Designing a minibinder against a bacterial RNase H type-1 domain-containing protein

The target is a bacterial RNase H type-1 domain-containing protein, with the sequence: MHLNIFSDGASRGNPGHSSIGIVINNDLNQKVAEVSRYIGVGTNNQAEYTAVLTALKEAQKLKAASVTLYIDSELIARQLTGEYKVKNKPLQLFFTEVIKIMRTFRSFNVVHIERSRNSEADKLANKALDSFLKNKSV

The binder starts as: QPDDEFTPSDIEFLRGFLEMLREEYERKGLKSGRFEEMMERAKKLLEENKADEFIEAALEILDFLN

The two are predicted to dock like this:
């Protein structure tokens, strides 16, 4: 089973209140899972890496044989392909786990896409963040 | 080494990482006193902001789960 995964991390500030949004489609473009979750205070990159790691763990749970990951962060896409190094110590832990999970799939591809093409994941991330902030203000 | 300490947002982010490790442990149906010791040590090191020691502790947990 091949999964097409769209992930996005959102942050209101850098650092700030952060969330993730994930959409998982099968190879017939049918949605098989989604995640919308507040994740605490973090940086934009911390939110993006949390989204990627969460998405890959969901793919393992769904027993995917192959994965294509679509993200709108060029930096993280280049880090995952080995083009750029991850020097931030907290992010190195997430990166290490992501790489280990990537290797469990028969094939794994990362595709950098325009932000406009990642709108559903962005909407899910913002939904979680808006819900958190609305409840906090009460 | 002192200039490598975690920021407050790093600490919250890494608490989330430890929660994800516990979720994986539980999903696998594991029961291990060693895992519980490693998690307690990692949590303590994180709260004490001992960055290098925390990284080593977290990598040990990752190795245990994989």

Every structure and binding effect described here is a computational prediction, not a measurement.

Applied to this binder, glycine in place of Glu24 is predicted to be neutral for binding. On the binder's first helix, Glu24 forms a salt bridge with target Lys57 but also lies near the like-charged Glu97. Glycine gives up both, so attraction and repulsion may roughly cancel. The starting sequence remains the working design.

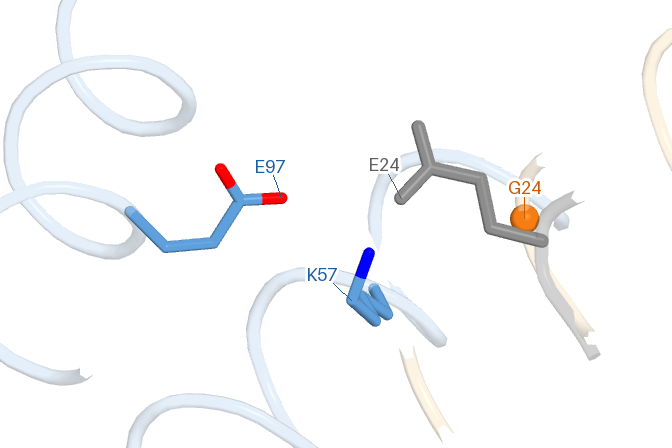
Glycine in place of Glu24, with target Lys57 and Glu97; close-ups show old side chains in gray, new in orange and target residues in blue. Each close-up shows one of several predicted models, with close polar atoms joined by dashes; the text counts only contacts that most of the models share.

With threonine in place of Phe13, predicted affinity is greatly improved. Also on the first helix, the phenylalanine packs against target Gln46, Pro90, Leu91 and Phe94. Threonine keeps only Gln46 and Phe94, but adds a hydrogen bond to Gln46. A small side chain with both a hydroxyl and a methyl group probably suits this partly polar spot better than a ring. This variant becomes the working design.

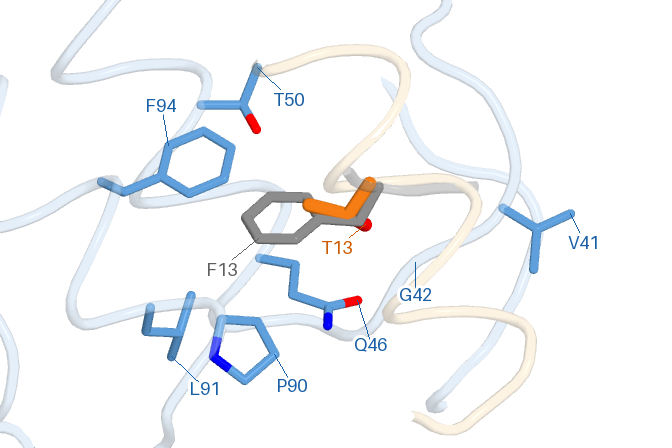
Threonine in place of Phe13, with target Gln46, Pro90, Leu91 and Phe94.

Once tyrosine stands in place of Phe54, the binder is expected to grip more loosely than the working design. Either ring, on the third helix, rests against target Leu93, so the contacts do not explain the loss. The added hydroxyl may be costly in nonpolar surroundings. Phe54 stays.

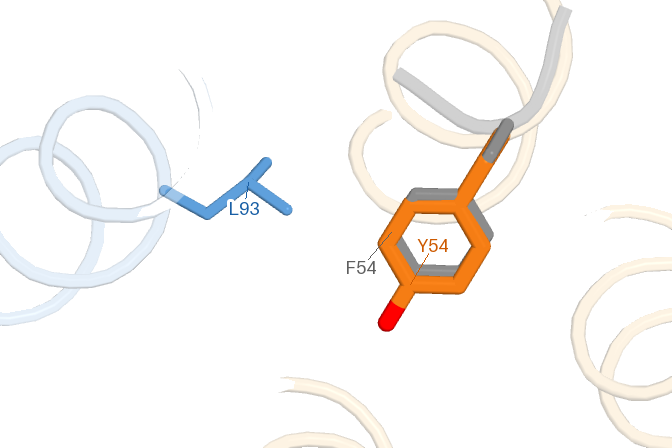
Tyrosine in place of Phe54, with target Leu93.

Lysine in place of Asp3 is predicted to be strongly detrimental. Asp3, in the binder's opening loop, only grazes target Lys89, and lysine makes no lasting contact. Farther away, binder Arg27 loses touch with target Lys61. Removing a negative charge near Lys89 may matter, although so faint a contact explains little. The edit is dropped.

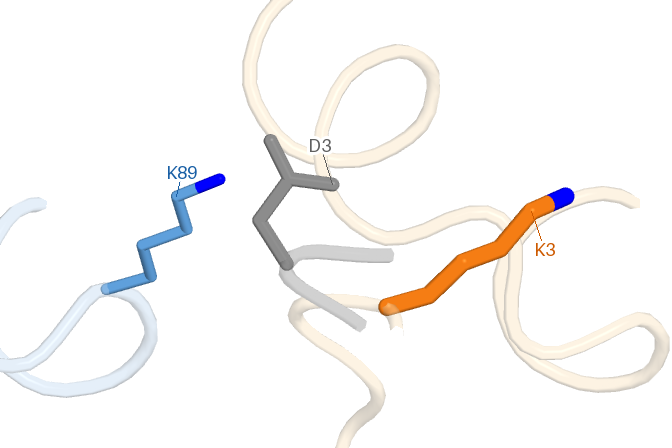
Lysine in place of Asp3, with target Lys89.

After glutamate goes in place of Arg27, computed affinity is improved. This first-helix arginine lies against target Lys61, positive beside positive. Glutamate keeps the packing and adds a salt bridge, the likely source of the gain. Binder Asn66 also comes to rest on target Lys100. The working design takes on Glu27.

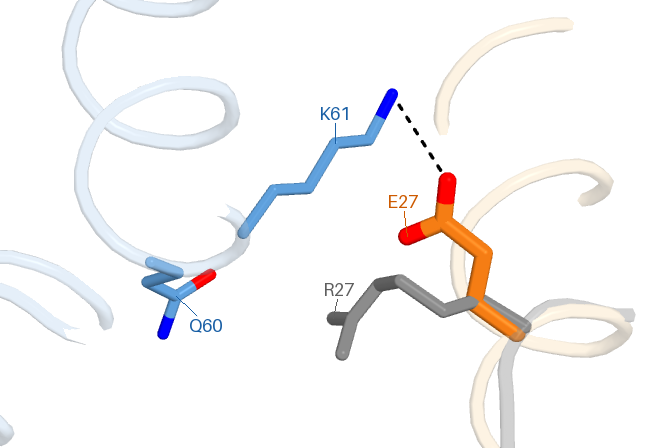
Glutamate in place of Arg27, with target Gln60 and Lys61.

With tryptophan in place of Asp3 and valine in place of Glu12, the modelled grip is far looser. Position 3 has no stable contact before or after. On the first helix, Glu12 packs against target Gly40 and Val41 and hydrogen-bonds to the Val41 backbone, whereas valine reaches only Gly40. That lost bond may contribute, but this variant cannot separate the two edits. Neither is kept.

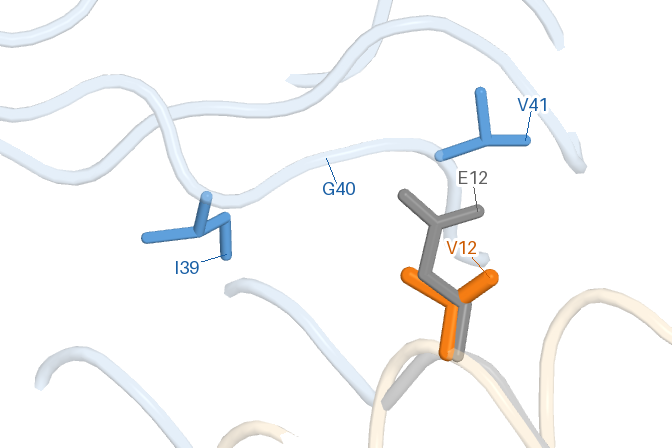
Valine in place of Glu12, with target Ile39, Gly40 and Val41.

Serine in place of Met20 is predicted to harm binding greatly. The methionine extends from the first helix across target Leu53, Thr54 and Lys57. Serine trades this packing for hydrogen bonds to Lys57, which probably cannot repay the loss of nonpolar contact because water competes for such bonds. Met20 remains.

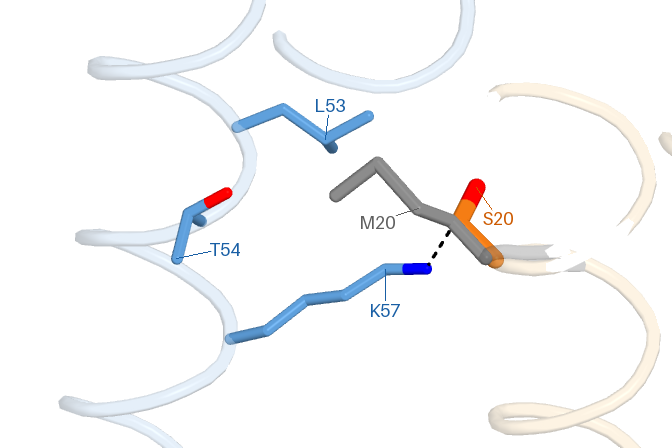
Serine in place of Met20, with target Leu53, Thr54 and Lys57.

Given glutamate in place of Ser9 and aspartate in place of Asn66, predicted affinity is essentially unchanged. Position 9, early in the first helix, still packs against target Pro15, Val41 and Gly42, and the binder's last residue still lies against target Lys100. Neither new charge forms a salt bridge, which fits the outcome. The working design is left as it is.

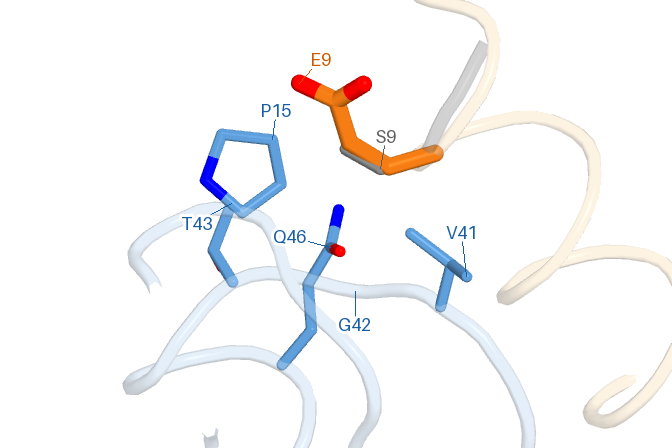
Glutamate in place of Ser9, with target Pro15, Val41, Gly42, Thr43 and Gln46.

Once tyrosine is in place of Phe17 and aspartate in place of Phe54, the binder is expected to hold far more loosely. Phe17, midway along the first helix, contacts target Leu53, Leu93, Phe94 and Glu97, while Phe54 also covers Leu93. The variant has no reliable modelled position on the target. Both edits bring polar groups to a largely hydrophobic patch, so either could be responsible, and both are discarded.

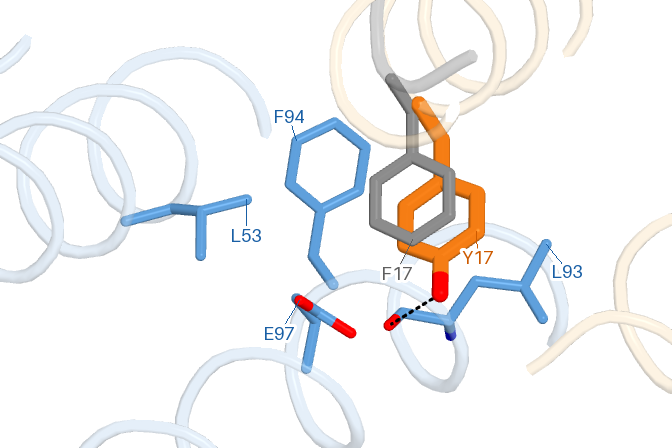
Tyrosine in place of Phe17, with target Leu53, Leu93, Phe94 and Glu97.

Together, glutamate in place of Asp4 and lysine in place of Phe17 are predicted to be very detrimental. Position 4, in the opening loop, loses a faint contact with target Lys89. Lys17 keeps target Leu53 and Phe94 and forms a salt bridge with Glu97, but leaves Leu93 and sits near the like-charged Lys57. Binder Met20 loses its packing, although binder Leu59 gains target Thr96. Disruption of the hydrophobic patch seems the likelier cause, though neither edit is isolated. Neither is retained.

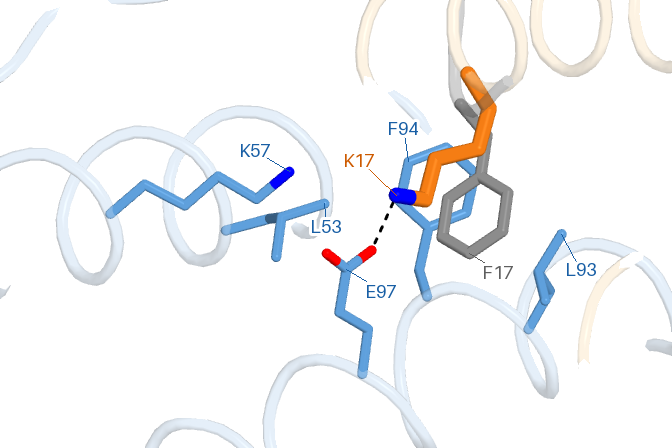
Lysine in place of Phe17, with target Leu53, Lys57, Leu93, Phe94 and Glu97.

With tryptophan in place of Asp3 as the only edit, computed affinity is reduced. Neither residue touches the target steadily, so the contacts offer no explanation. The loss is smaller than when Val12 accompanies it, suggesting that valine adds a cost in that pair. Asp3 stays.

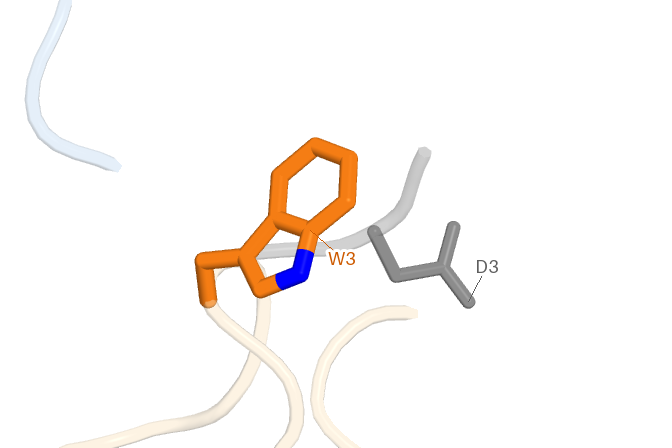
Tryptophan in place of Asp3, with the old binder laid onto the new pose and no target residue close enough to draw.

Put asparagine in place of Leu62, and the predicted grip is much looser. On the third helix, leucine packs against target Thr96 and Glu97, whereas asparagine offers only a hydrogen bond to Glu97. Even polar target residues have carbon-rich portions, and covering these appears to be worth more. The edit is set aside.

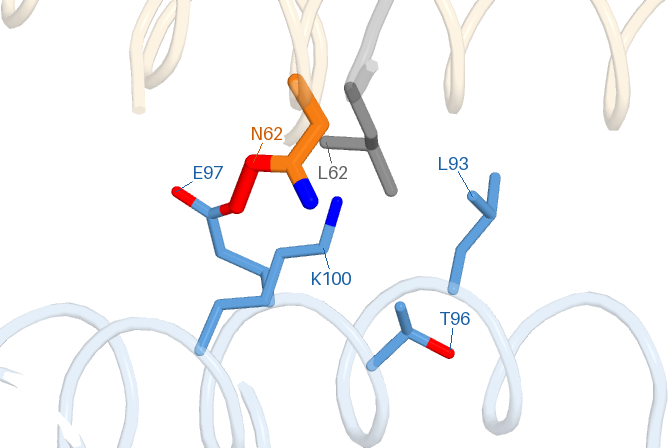
Asparagine in place of Leu62, with target Leu93, Thr96, Glu97 and Lys100.

Leucine in place of Ser9 is predicted to be highly unfavorable for binding. Serine sits against target Pro15, Val41 and Gly42, but with leucine the complex cannot be modelled confidently. Since the variant carrying Glu9 is tolerated, branching or hydrophobicity is a likelier problem than size alone. Ser9 is kept.

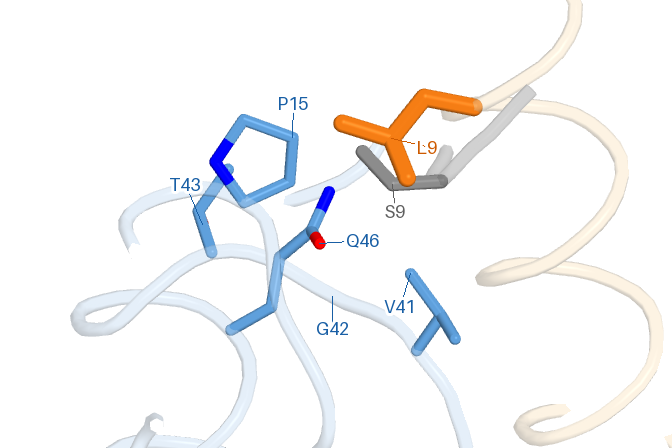
Leucine in place of Ser9, with target Pro15, Val41, Gly42, Thr43 and Gln46.

With methionine in place of Leu62, expected affinity is about the same. Methionine preserves the packing on target Thr96 and Glu97, and a backbone hydrogen bond with Lys100 appears without evident benefit. This supports the idea that the position needs a medium-sized nonpolar side chain. The working design keeps leucine.

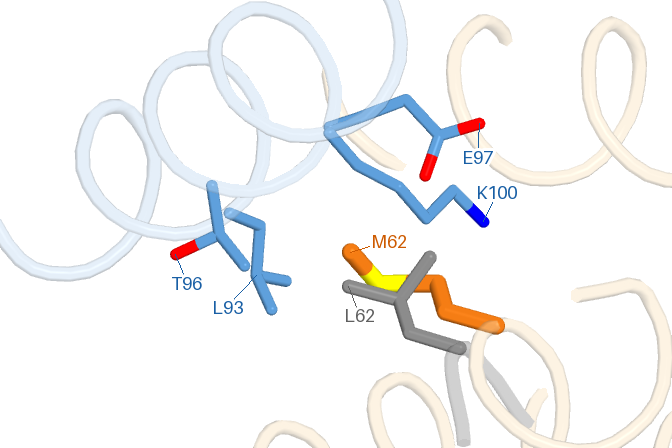
Methionine in place of Leu62, with target Leu93, Thr96, Glu97 and Lys100.

Once tryptophan is in place of Ile55, the binder is predicted to grip far less tightly. This third-helix isoleucine packs against target Lys89 and Leu93. Tryptophan keeps both and adds Gln92, so lost contacts are not the explanation. Its bulk may prevent the helix from seating well. Ile55 remains.

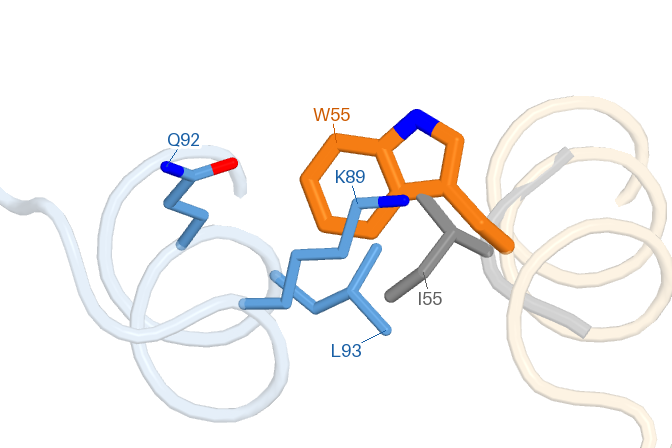
Tryptophan in place of Ile55, with target Lys89, Gln92 and Leu93.

Glutamine in place of Ile55, together with methionine in place of Ala58, is predicted to damage binding severely. Both original residues meet target Leu93 from the third helix, and the variant finds no dependable binding arrangement. Added polarity at 55, crowding at 58, or both could be the cause. Neither edit goes forward.

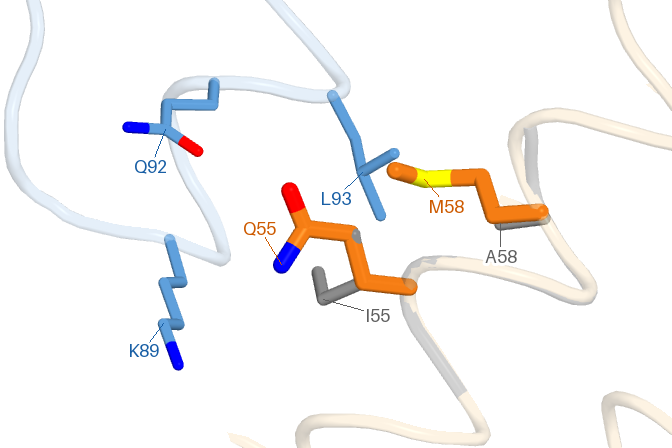
Glutamine in place of Ile55 and methionine in place of Ala58, laid onto the earlier pose, with target Lys89, Gln92 and Leu93.

After tryptophan goes in place of Leu62 and glutamate in place of Leu65, modelled affinity is sharply reduced. Leu62 covers target Thr96 and Glu97, while Leu65, at the end of the third helix, just brushes Lys100. The variant's placement is too uncertain to read contacts from. The large ring may not fit, but the new charge could also contribute. Both leucines stay.

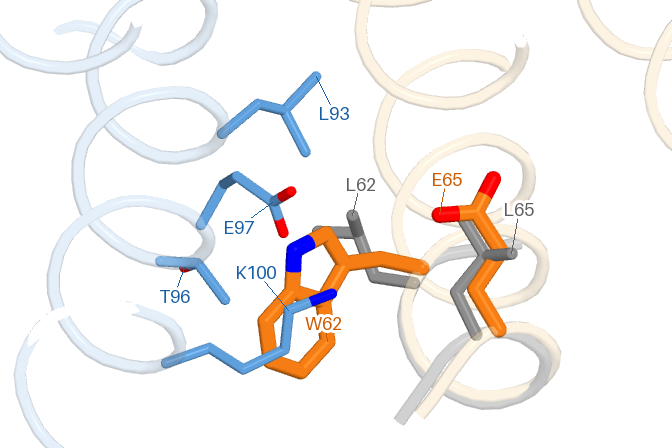
Tryptophan in place of Leu62 and glutamate in place of Leu65, laid onto the earlier pose, with target Leu93, Thr96, Glu97 and Lys100.

With leucine in place of Glu24, the expected hold is far looser. Glu24 now forms salt bridges with both target Lys57 and Lys100, and the leucine variant cannot be placed with confidence. Glycine is tolerated here in the starting design, so losing the charge may not be the whole story. A greasy side chain among charged residues may be costly too. Glu24 is retained.

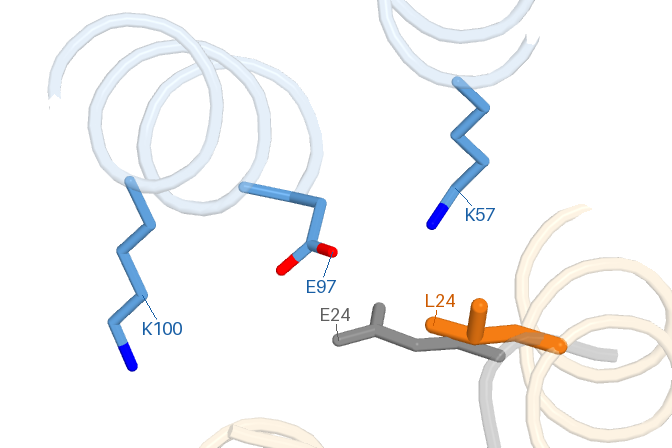
Leucine in place of Glu24, with target Lys57, Glu97 and Lys100.

Applied together, valine in place of Glu12 and asparagine in place of Gly16 are predicted to be beneficial. Valine again keeps only target Gly40, but one helical turn along, Asn16 hydrogen-bonds to the backbone of target Ile39, where glycine makes no stable contact. Binder Ser9 leaves target Pro15 and Val41 and gains a hydrogen bond to Gln46. The new bonds may outweigh the one lost to Val41, although neither edit is tested alone. Both join the working design.

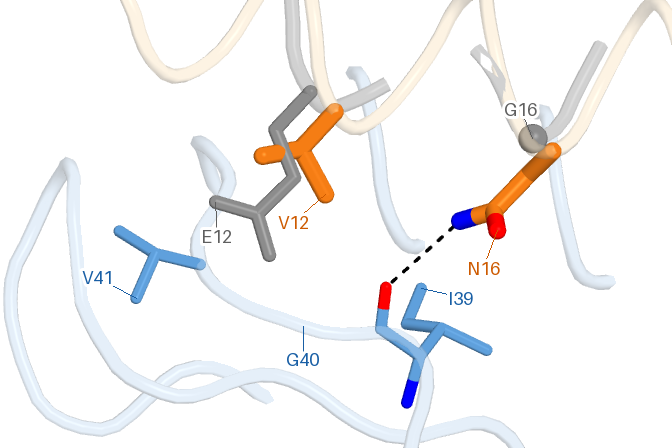
Valine in place of Glu12 and asparagine in place of Gly16, with target Ile39, Gly40 and Val41.

This variant is the best overall, carrying Val12, Thr13, Asn16 and Glu27. It has a confidently modelled interface and is predicted to bind far better than the starting design.

Its sequence is: QPDDEFTPSDIVTLRNFLEMLREEYEEKGLKSGRFEEMMERAKKLLEENKADEFIEAALEILDFLN

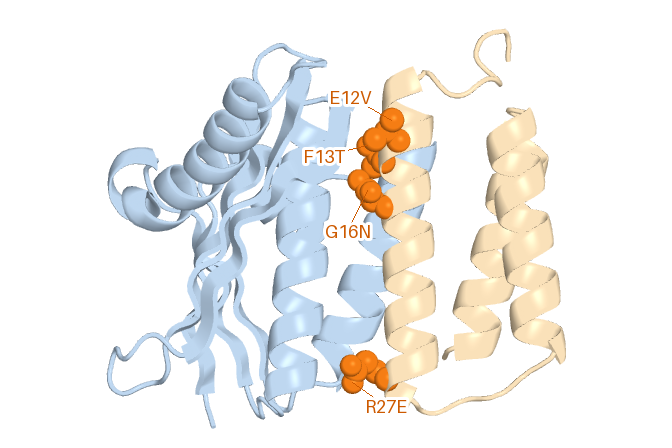
The final complex, with the target pale blue, the binder pale orange and side chains that differ from the start as orange spheres.

The predictions favor a binder that covers the target's hydrophobic patch around Leu53, Leu93 and Phe94. Binder Phe17 and Met20 do this from the first helix, while Phe54, Ile55, Ala58 and Leu59 gather around Leu93 from the third. Binder position 62 suits leucine or methionine against target Thr96 and Glu97.

Around that patch, the predictions favor polar partners: small side chains such as binder Thr13 and Ser9 at target Gln46, Asn16 in combination with Val12 along the target strand at Ile39 and Gly40, and glutamate at binder position 27 facing target Lys61. They argue against trading nonpolar packing for polar contacts at binder positions 17, 20 and 62, adding a hydroxyl at 54 or bulk at 55, putting leucine at 9 or 24, and replacing Asp3 with lysine or tryptophan.